Mutating a minibinder against a four helix bundle protein

The target is a four helix bundle protein from Planctomycetota.

Target sequence: MVYEKAISFADRVCEAIGECPRAYYSLVDQLNRSSLSIARDLAEGNGPFTKADRKRFFSIARGSAQECVPLLELARRRVSIAEARYTAWRVARPRRFRLTFRGV

Starting binder: MNFKEILVQIIPELEELLKQIFKLDNDDDDDDDDDDKKRLDKAMKKMSEIKSELVAEVEKENQ

In silico complex, binder last:
């Protein structure tokens, strides 16, 4: 069921919060809020309302799911930036420890 | 499990969710079906790009 998939996705996002580096927390928190909105609006769409109301809730849920795509892209970019900084720091620069050939 | 590995696991969950959530509106036989298919296809292409890049980063760490 789509609702069960929304819950599973939200659980995975919750795991990401627990492992999230501090620099990315605001982004992952936004992803978490969007994931919860999907589940909430799917539950509302299964309520006893008119066909038009159900369609409206499902449309909102779909928008929240689409929003998660750019949020994941931004999270991926954060990971790539961290890798680039590590590589640049490691490769050719005098490292802070090695630069500190402290008075020899 | 580290953050990068969790991101890799999130991707198939969102891919399946996107596929199912877009079907919810398609049951009305609305003319919007073609537009929804194009939006879903665009989202799935973007998700595939994100997956490929994250998997490559994870594999690089494991070497």
């Amino acid at each position: 069921m789509v609702y069960e998939k929304a819950i599973s996705f939200a659980d995975r996002v919750c795991e990401a919060i627990g492992e999230c580096p501090r620099a990315y927390y605001s982004l992952v928190d936004q992803l978490n809020r969007s994931s919860l909105s999907i589940a909430r609006d799917l539950a509302e769409g299964n309520g006893p309302f008119t066909k038009a109301d159900r369609k409206r809730f499902f449309s909102i849920a779909r928008g929240s799911a689409q929003e998660c795509v750019p949020l994941l892209e931004l999270a991926r970019r954060r990971v790539s930036i961290a890798e680039a900084r590590y590589t640049a720091w490691r490769v050719a620069r005098p490292r802070r420890f090695r630069l500190t050939f402290r008075g020899v | 499990m580290n953050f990068k590995e969790i991101l890799v696991q999130i991707i198939p969950e969102l891919e399946e969710l996107l596929k199912q959530i877009f079907k919810l509106d398609n049951d009305d036989d609305d003319d919007d079906d073609d537009d929804d298919k194009k939006r879903l296809d665009k989202a799935m292409k973007k998700m595939s790009e994100i997956k490929s890049e994250l998997v490559a980063e994870v594999e690089k760490e494991n070497q």

All structures and effects on binding described here are computed predictions, not measurements.

1. The first round makes Q20D in the binder's first helix and A43D, V58I and K60R in its second. Q20 lies against target V2 and K5, A43 and K60 graze target V69 and E83 respectively, and V58 has no lasting contact. The result is a predicted gain, and this design becomes the reference for further mutations. D20 forms a salt bridge with target K5, and D43 settles against V69. Charge pairing probably helps, though no mutation can be credited alone.

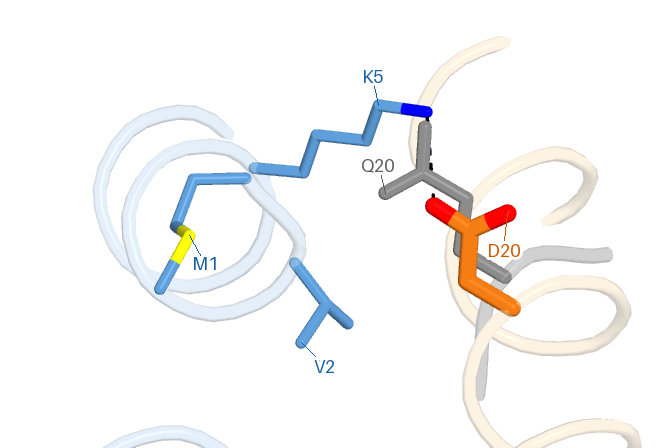
Q20D beside target M1, V2 and K5, with the old side chain gray, the new one orange and target residues blue. Dashes in these pictures mark polar contacts in a single prediction; only those that persist from model to model count as bonds in the text.

2. This round combines F3L, D43Y, K46Y and I50E. Binder F3 sits among target A16, C20, P21, Y24 and V28. D43 touches target V69, K46 pairs with target E73, and I50 rests on target L72, E73 and R76. A large loss is predicted, so the reference stands. L3 reaches less of its patch, Y43 adds target Q66, and Y46 trades the salt bridge for a hydrogen bond. E50 pairs with R76 but leaves L72 and brings negative charge near E73, one plausible cost.

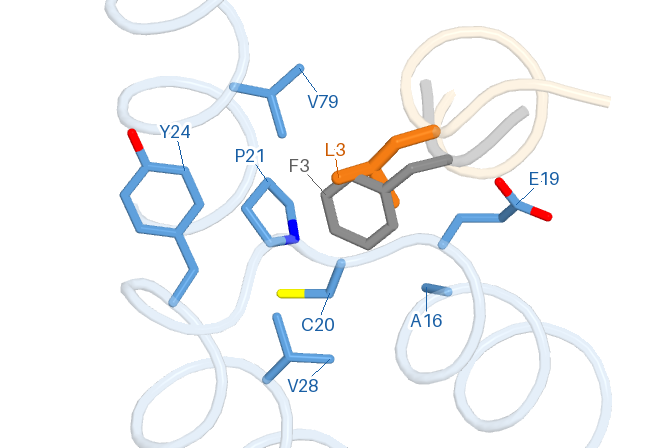
F3L among target A16, C20, P21, Y24 and V28.

3. Next come D25E and M47L. Binder D25 forms salt bridges with target K55 and R62 and touches F58 and S59, while binder M47 meets target V69. The pair is predicted to be helpful and is carried forward. E25 gives up the K55 bridge but now lies against R62 as well as pairing with it, and L47 keeps V69. The longer acid may fit better, although the leucine could also contribute.

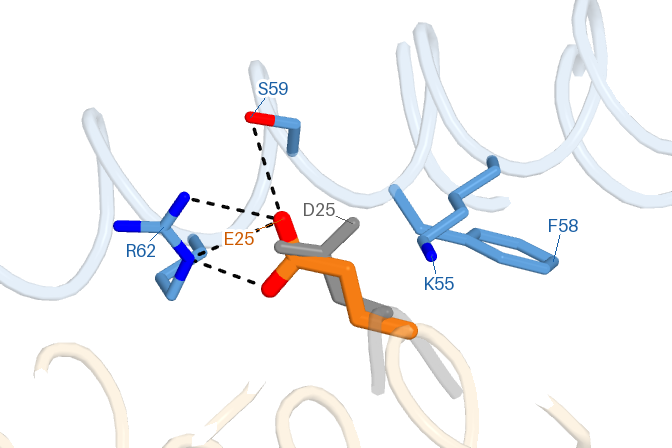
D25E with target K55, F58, S59 and R62.

4. N2I, F3Y, E13Y and L18Y are made together. Binder N2 brushes target E19, and F3 occupies the patch around target Y24. E13 hydrogen bonds to target S8 and the F9 backbone and pairs with R12, while L18 touches target A65 and Q66. The set is expected to reduce affinity and is dropped. I2 meets E19 and Y18 hydrogen bonds to Q66, but Y3 loses target A16 and E19. Y13 keeps none of the glutamate's polar bonds, a likely part of the penalty.

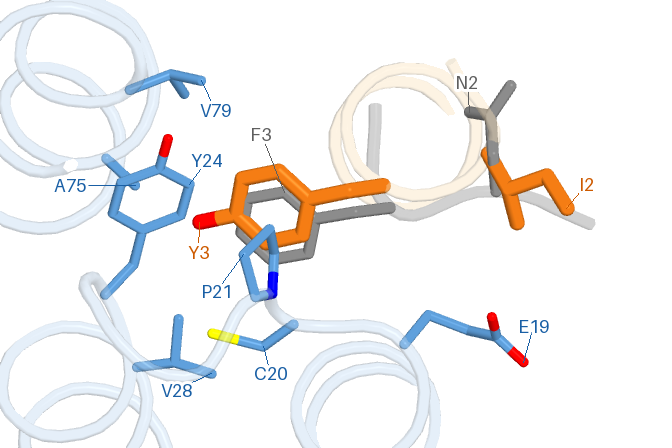
F3Y and N2I near target E19, C20, P21, Y24 and V28.

5. I6D and L18E replace two nonpolar binder residues with acids. I6 lies across target E15, A16 and E19, and L18 on target A65 and Q66. A predicted loss leaves the reference in place. D6 keeps A16 but sits near the like charge of E19, and E18 keeps only A65. Repulsion and reduced packing are both plausible causes.

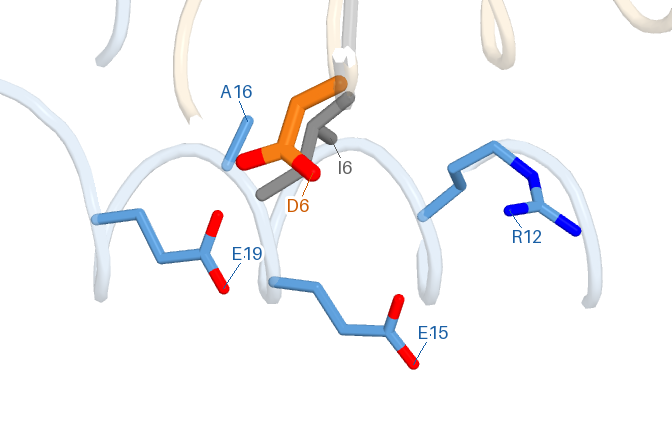
I6D beside target R12, E15, A16 and E19.

6. D28N alters a binder loop residue with no lasting contact, and R39V one that leans on target Q66. Predicted binding is essentially unchanged, and neither is kept. N28 only skims target K51, and V39 nearly loses Q66, suggesting that the arginine's contact is worth little.

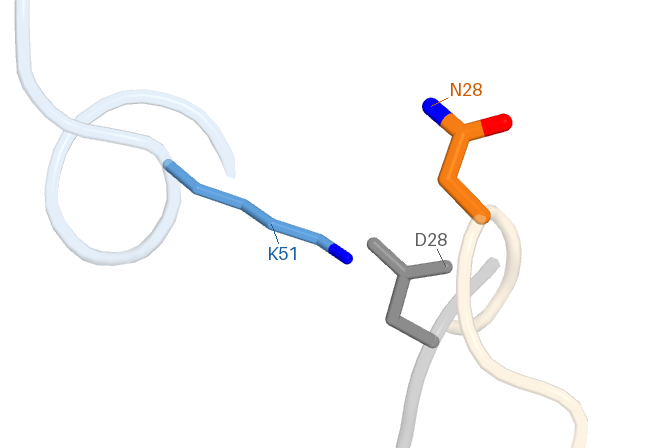
D28N near target K51.

7. The next mutations are I10E, D32E, I50D and E57R. Binder I10 nestles among target F9, R12, V13 and L72, and I50 also reaches L72. E57 hydrogen bonds to target S80, while D32 has no regular partner. They are predicted to be very harmful and are discarded. The binder can no longer be placed reliably, so its new contacts are unknown. Putting acids at two nonpolar contact positions is a reasonable suspect.

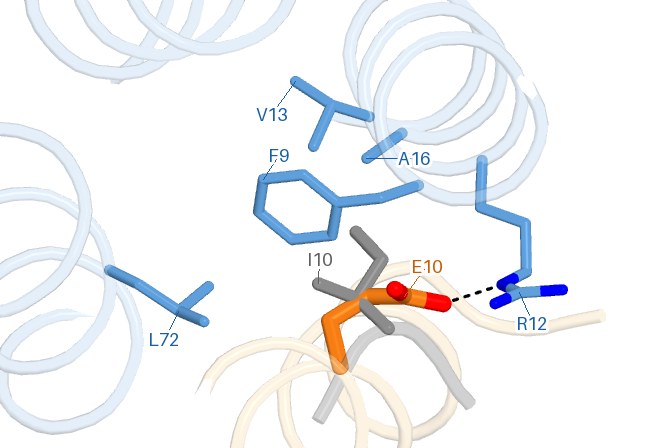
I10E with target F9, R12, V13, A16 and L72.

8. E57I alone replaces the binder glutamate that hydrogen bonds to target S80. It is expected to enhance affinity and joins the reference. I57 lies against target V79 and E83, binder L54 gains V79, and binder R60 forms a salt bridge with E83. Binder E61 also no longer sits close to that acid. A nonpolar side chain probably suits V79 while easing the crowding of negative charge around E83.

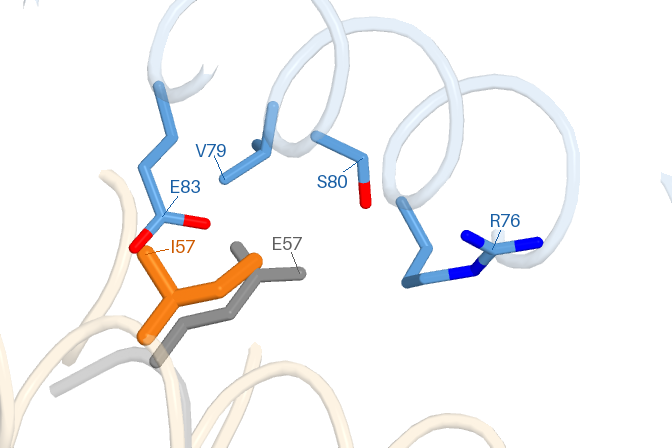
E57I beside target R76, V79, S80 and E83.

9. D28G and R39E follow. In the current reference, binder D28 forms a salt bridge with target K51, and R39 still touches target Q66. The pair is predicted to be harmless but is not adopted. G28 loses contact and E39 nearly does, while binder D27 takes over K51 and binder D36 pairs with target R62. Neighbouring acids seem able to compensate.

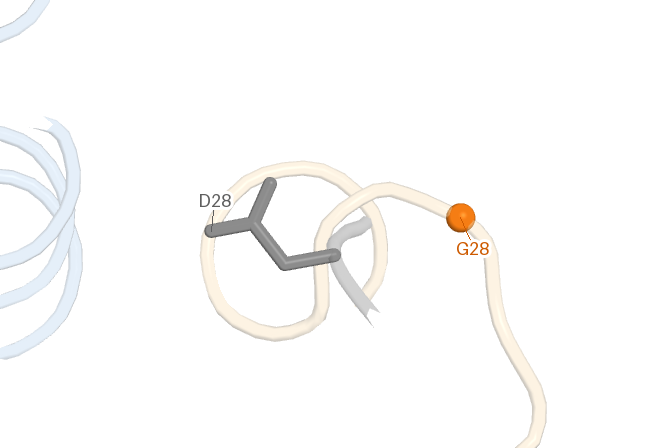
D28G with the old binder laid onto the new pose and no target residue near enough to draw.

10. This round makes I10V, E16D, D36E and R39K. Binder I10 sits among target F9, R12, V13 and L72, and E16 pairs with target K5. D36 grazes target R62, and R39 meets target Q66. No clear gain or loss is predicted, and the reference stays. V10 loses only V13, D16 loses the K5 bridge, E36 gains one with R62, and K39 hardly reaches Q66. A smaller nonpolar residue appears adequate at position 10, though opposing effects could cancel.

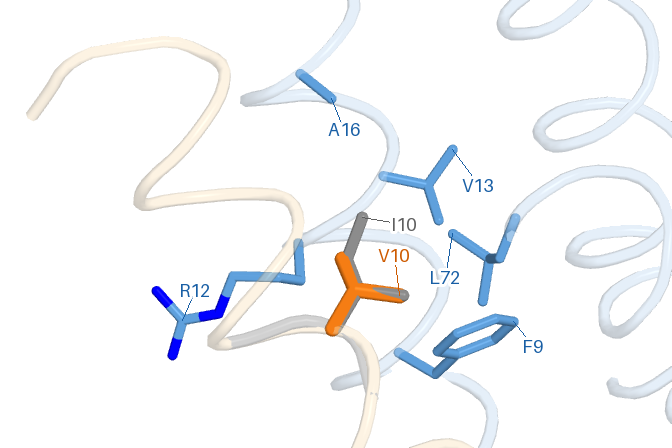
I10V among target F9, R12, V13, A16 and L72.

11. L7D changes a single binder residue, which has only light contact with target L72, A75 and V79. The predicted loss is large, and leucine stays. D7 just brushes A75, and the contacts alone do not explain so strong an effect. Possibly a charge is costly to shield from water in these nonpolar surroundings, or aspartate destabilizes the binder's helix.

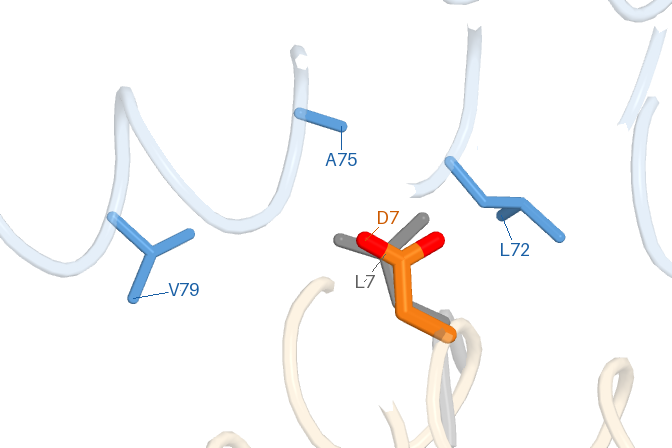
L7D near target L72, A75 and V79.

12. I6K and L14V alter the binder's first helix, where I6 spans target R12, E15, A16 and E19, and L14 meets target F9, A65 and C68. Expected affinity stays about level, so the reference is retained. K6 lets go of R12, and V14 of A65. Lysine may be tolerated because it offers a long carbon chain and a charge compatible with the nearby acids.

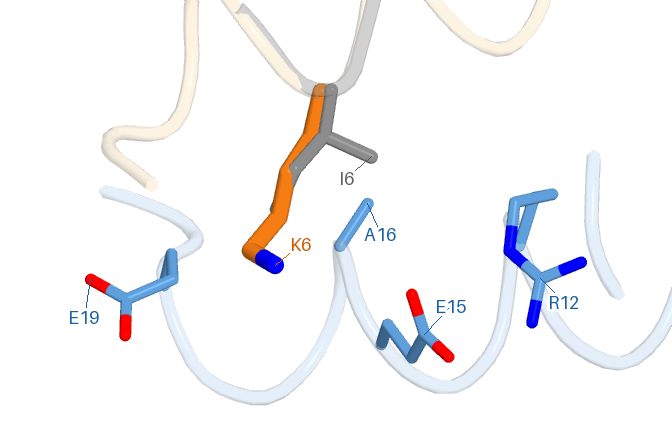
I6K beside target R12, E15, A16 and E19.

13. F3L returns, now with R39Q. Binder F3 contacts target A16, E19, C20, P21, Y24 and V28, and R39 touches target Q66. The combination is predicted to be harmless, and the reference is unchanged. L3 holds A16, C20 and Y24, while Q39 skims Q66. The ring seems dispensable here, which points toward the other mutations in round 2, although that reference was different.

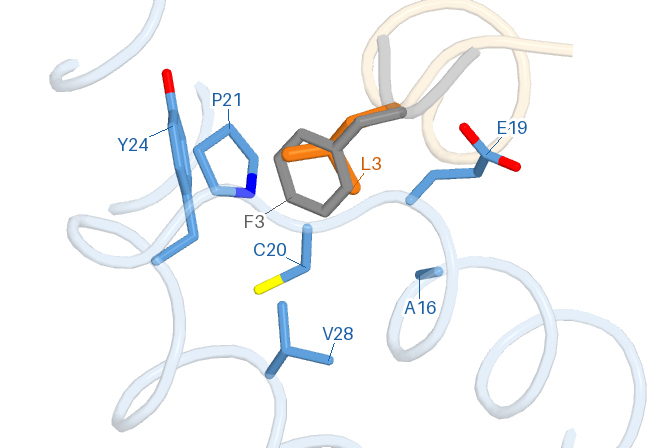
F3L with target A16, E19, C20, P21, Y24 and V28.

14. I6L and L24M exchange nonpolar side chains. Binder I6 lies along target R12, E15, A16 and E19, and L24 against target V2 and F58. The predicted effect is neutral, and neither is carried forward. L6 loses only R12 and M24 keeps both partners, so similar chemistry probably does a similar job.

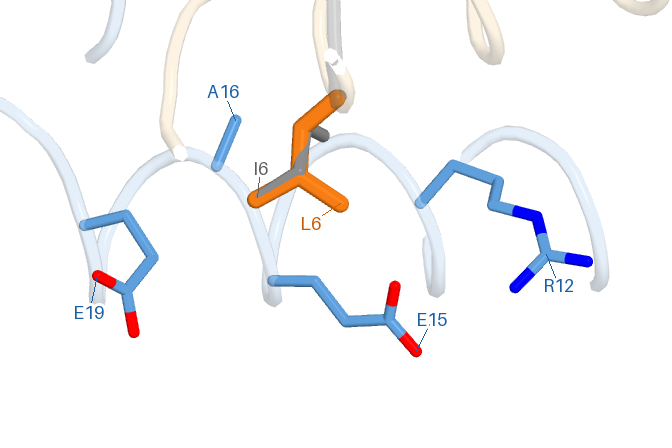
I6L alongside target R12, E15, A16 and E19.

15. F3I, L7D, E53G and I57L come together. Binder F3 fills the patch around target Y24, and L7 lightly meets target L72, A75 and V79. E53 pairs with target R76, and I57 rests on target V79 and E83. Affinity is expected to fall sharply, and the set is rejected. I3 leaves its patch for V79, D7 grazes L72, G53 loses the salt bridge, and L57 shifts to target S80. Given round 11, L7D could account for much of this loss.

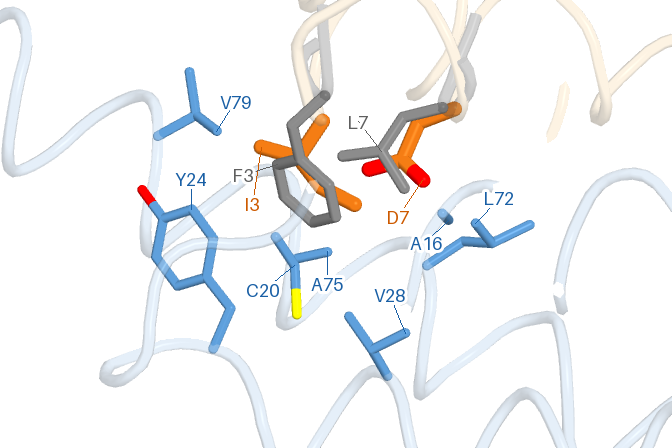
F3I and L7D with target A16, Y24, V28, L72, A75 and V79.

16. I6T is paired with D28G. Binder I6 touches target R12, E15, A16 and E19, and D28 bridges to target K51. These mutations are predicted to be harmless, without displacing the reference. T6 hydrogen bonds to E19 and keeps the other neighbours. G28 loses K51, but binder D36 pairs with target R62, perhaps offsetting that.

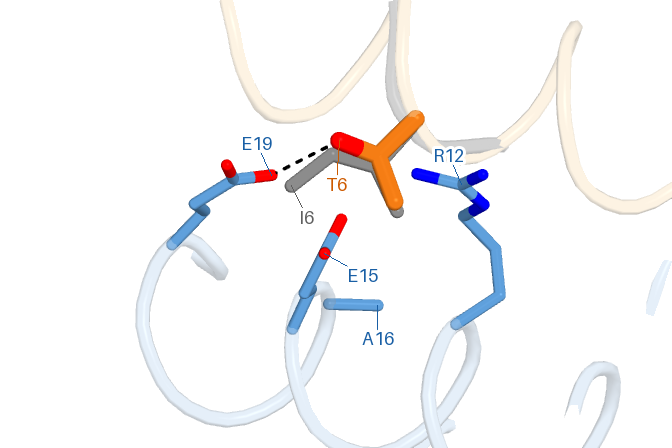
I6T near target R12, E15, A16 and E19.

17. D36A removes a binder acid that only grazes target R62. Predicted binding hardly moves, and the reference holds. A36 makes no lasting contact, consistent with a peripheral position.

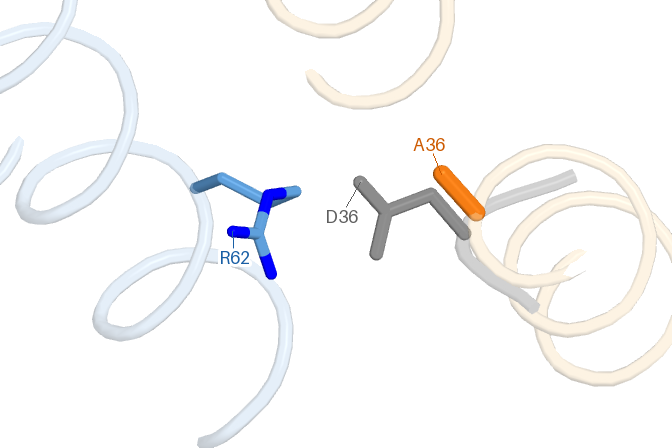
D36A near target R62.

The best design is the reference from round 8. It carries Q20D, D25E, A43D, M47L, E57I, V58I and K60R, with a confidently modelled interface and a large predicted gain over the start.

Final binder: MNFKEILVQIIPELEELLKDIFKLENDDDDDDDDDDKKRLDKDMKKLSEIKSELVAIIERENQ

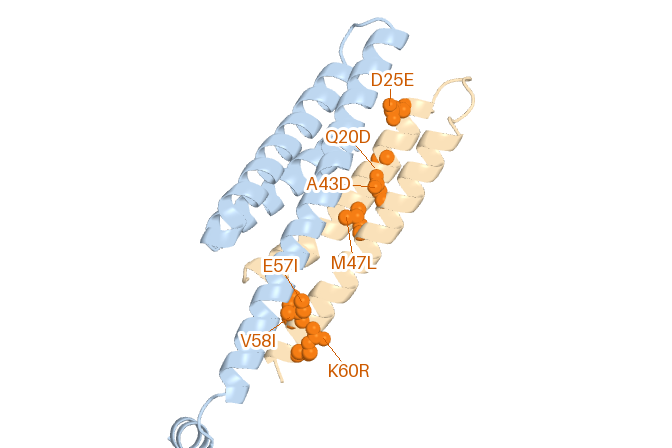
The final complex, with the target pale blue, the binder pale orange and side chains that differ from the start as orange spheres.

The predictions favor a nonpolar stripe along the binder's first helix, at positions 3, 7, 10, 14, 17, 18, 21 and 24, covering the target from Y24 past F9 and L72 to F58. Binder L47, I50, L54 and I57 extend it over target V69, L72 and V79, and isoleucine at 57 is the only gain traced to a single mutation. Somewhat smaller nonpolar residues appear acceptable at 3, 10 and 14.

Around this stripe, the favored design matches charges: binder E13 with target R12, D20 with target K5, E25 with target R62, E53 with target R76, and R60 with target E83. Binder positions 28, 36 and 39 are permissive, and position 6 accepts leucine, lysine or threonine.

The clearest thing to avoid is aspartate at binder position 7. Acids at 6, 10, 18 and 50 and tyrosine at 13 also look unfavorable, although that evidence comes only from combined mutations.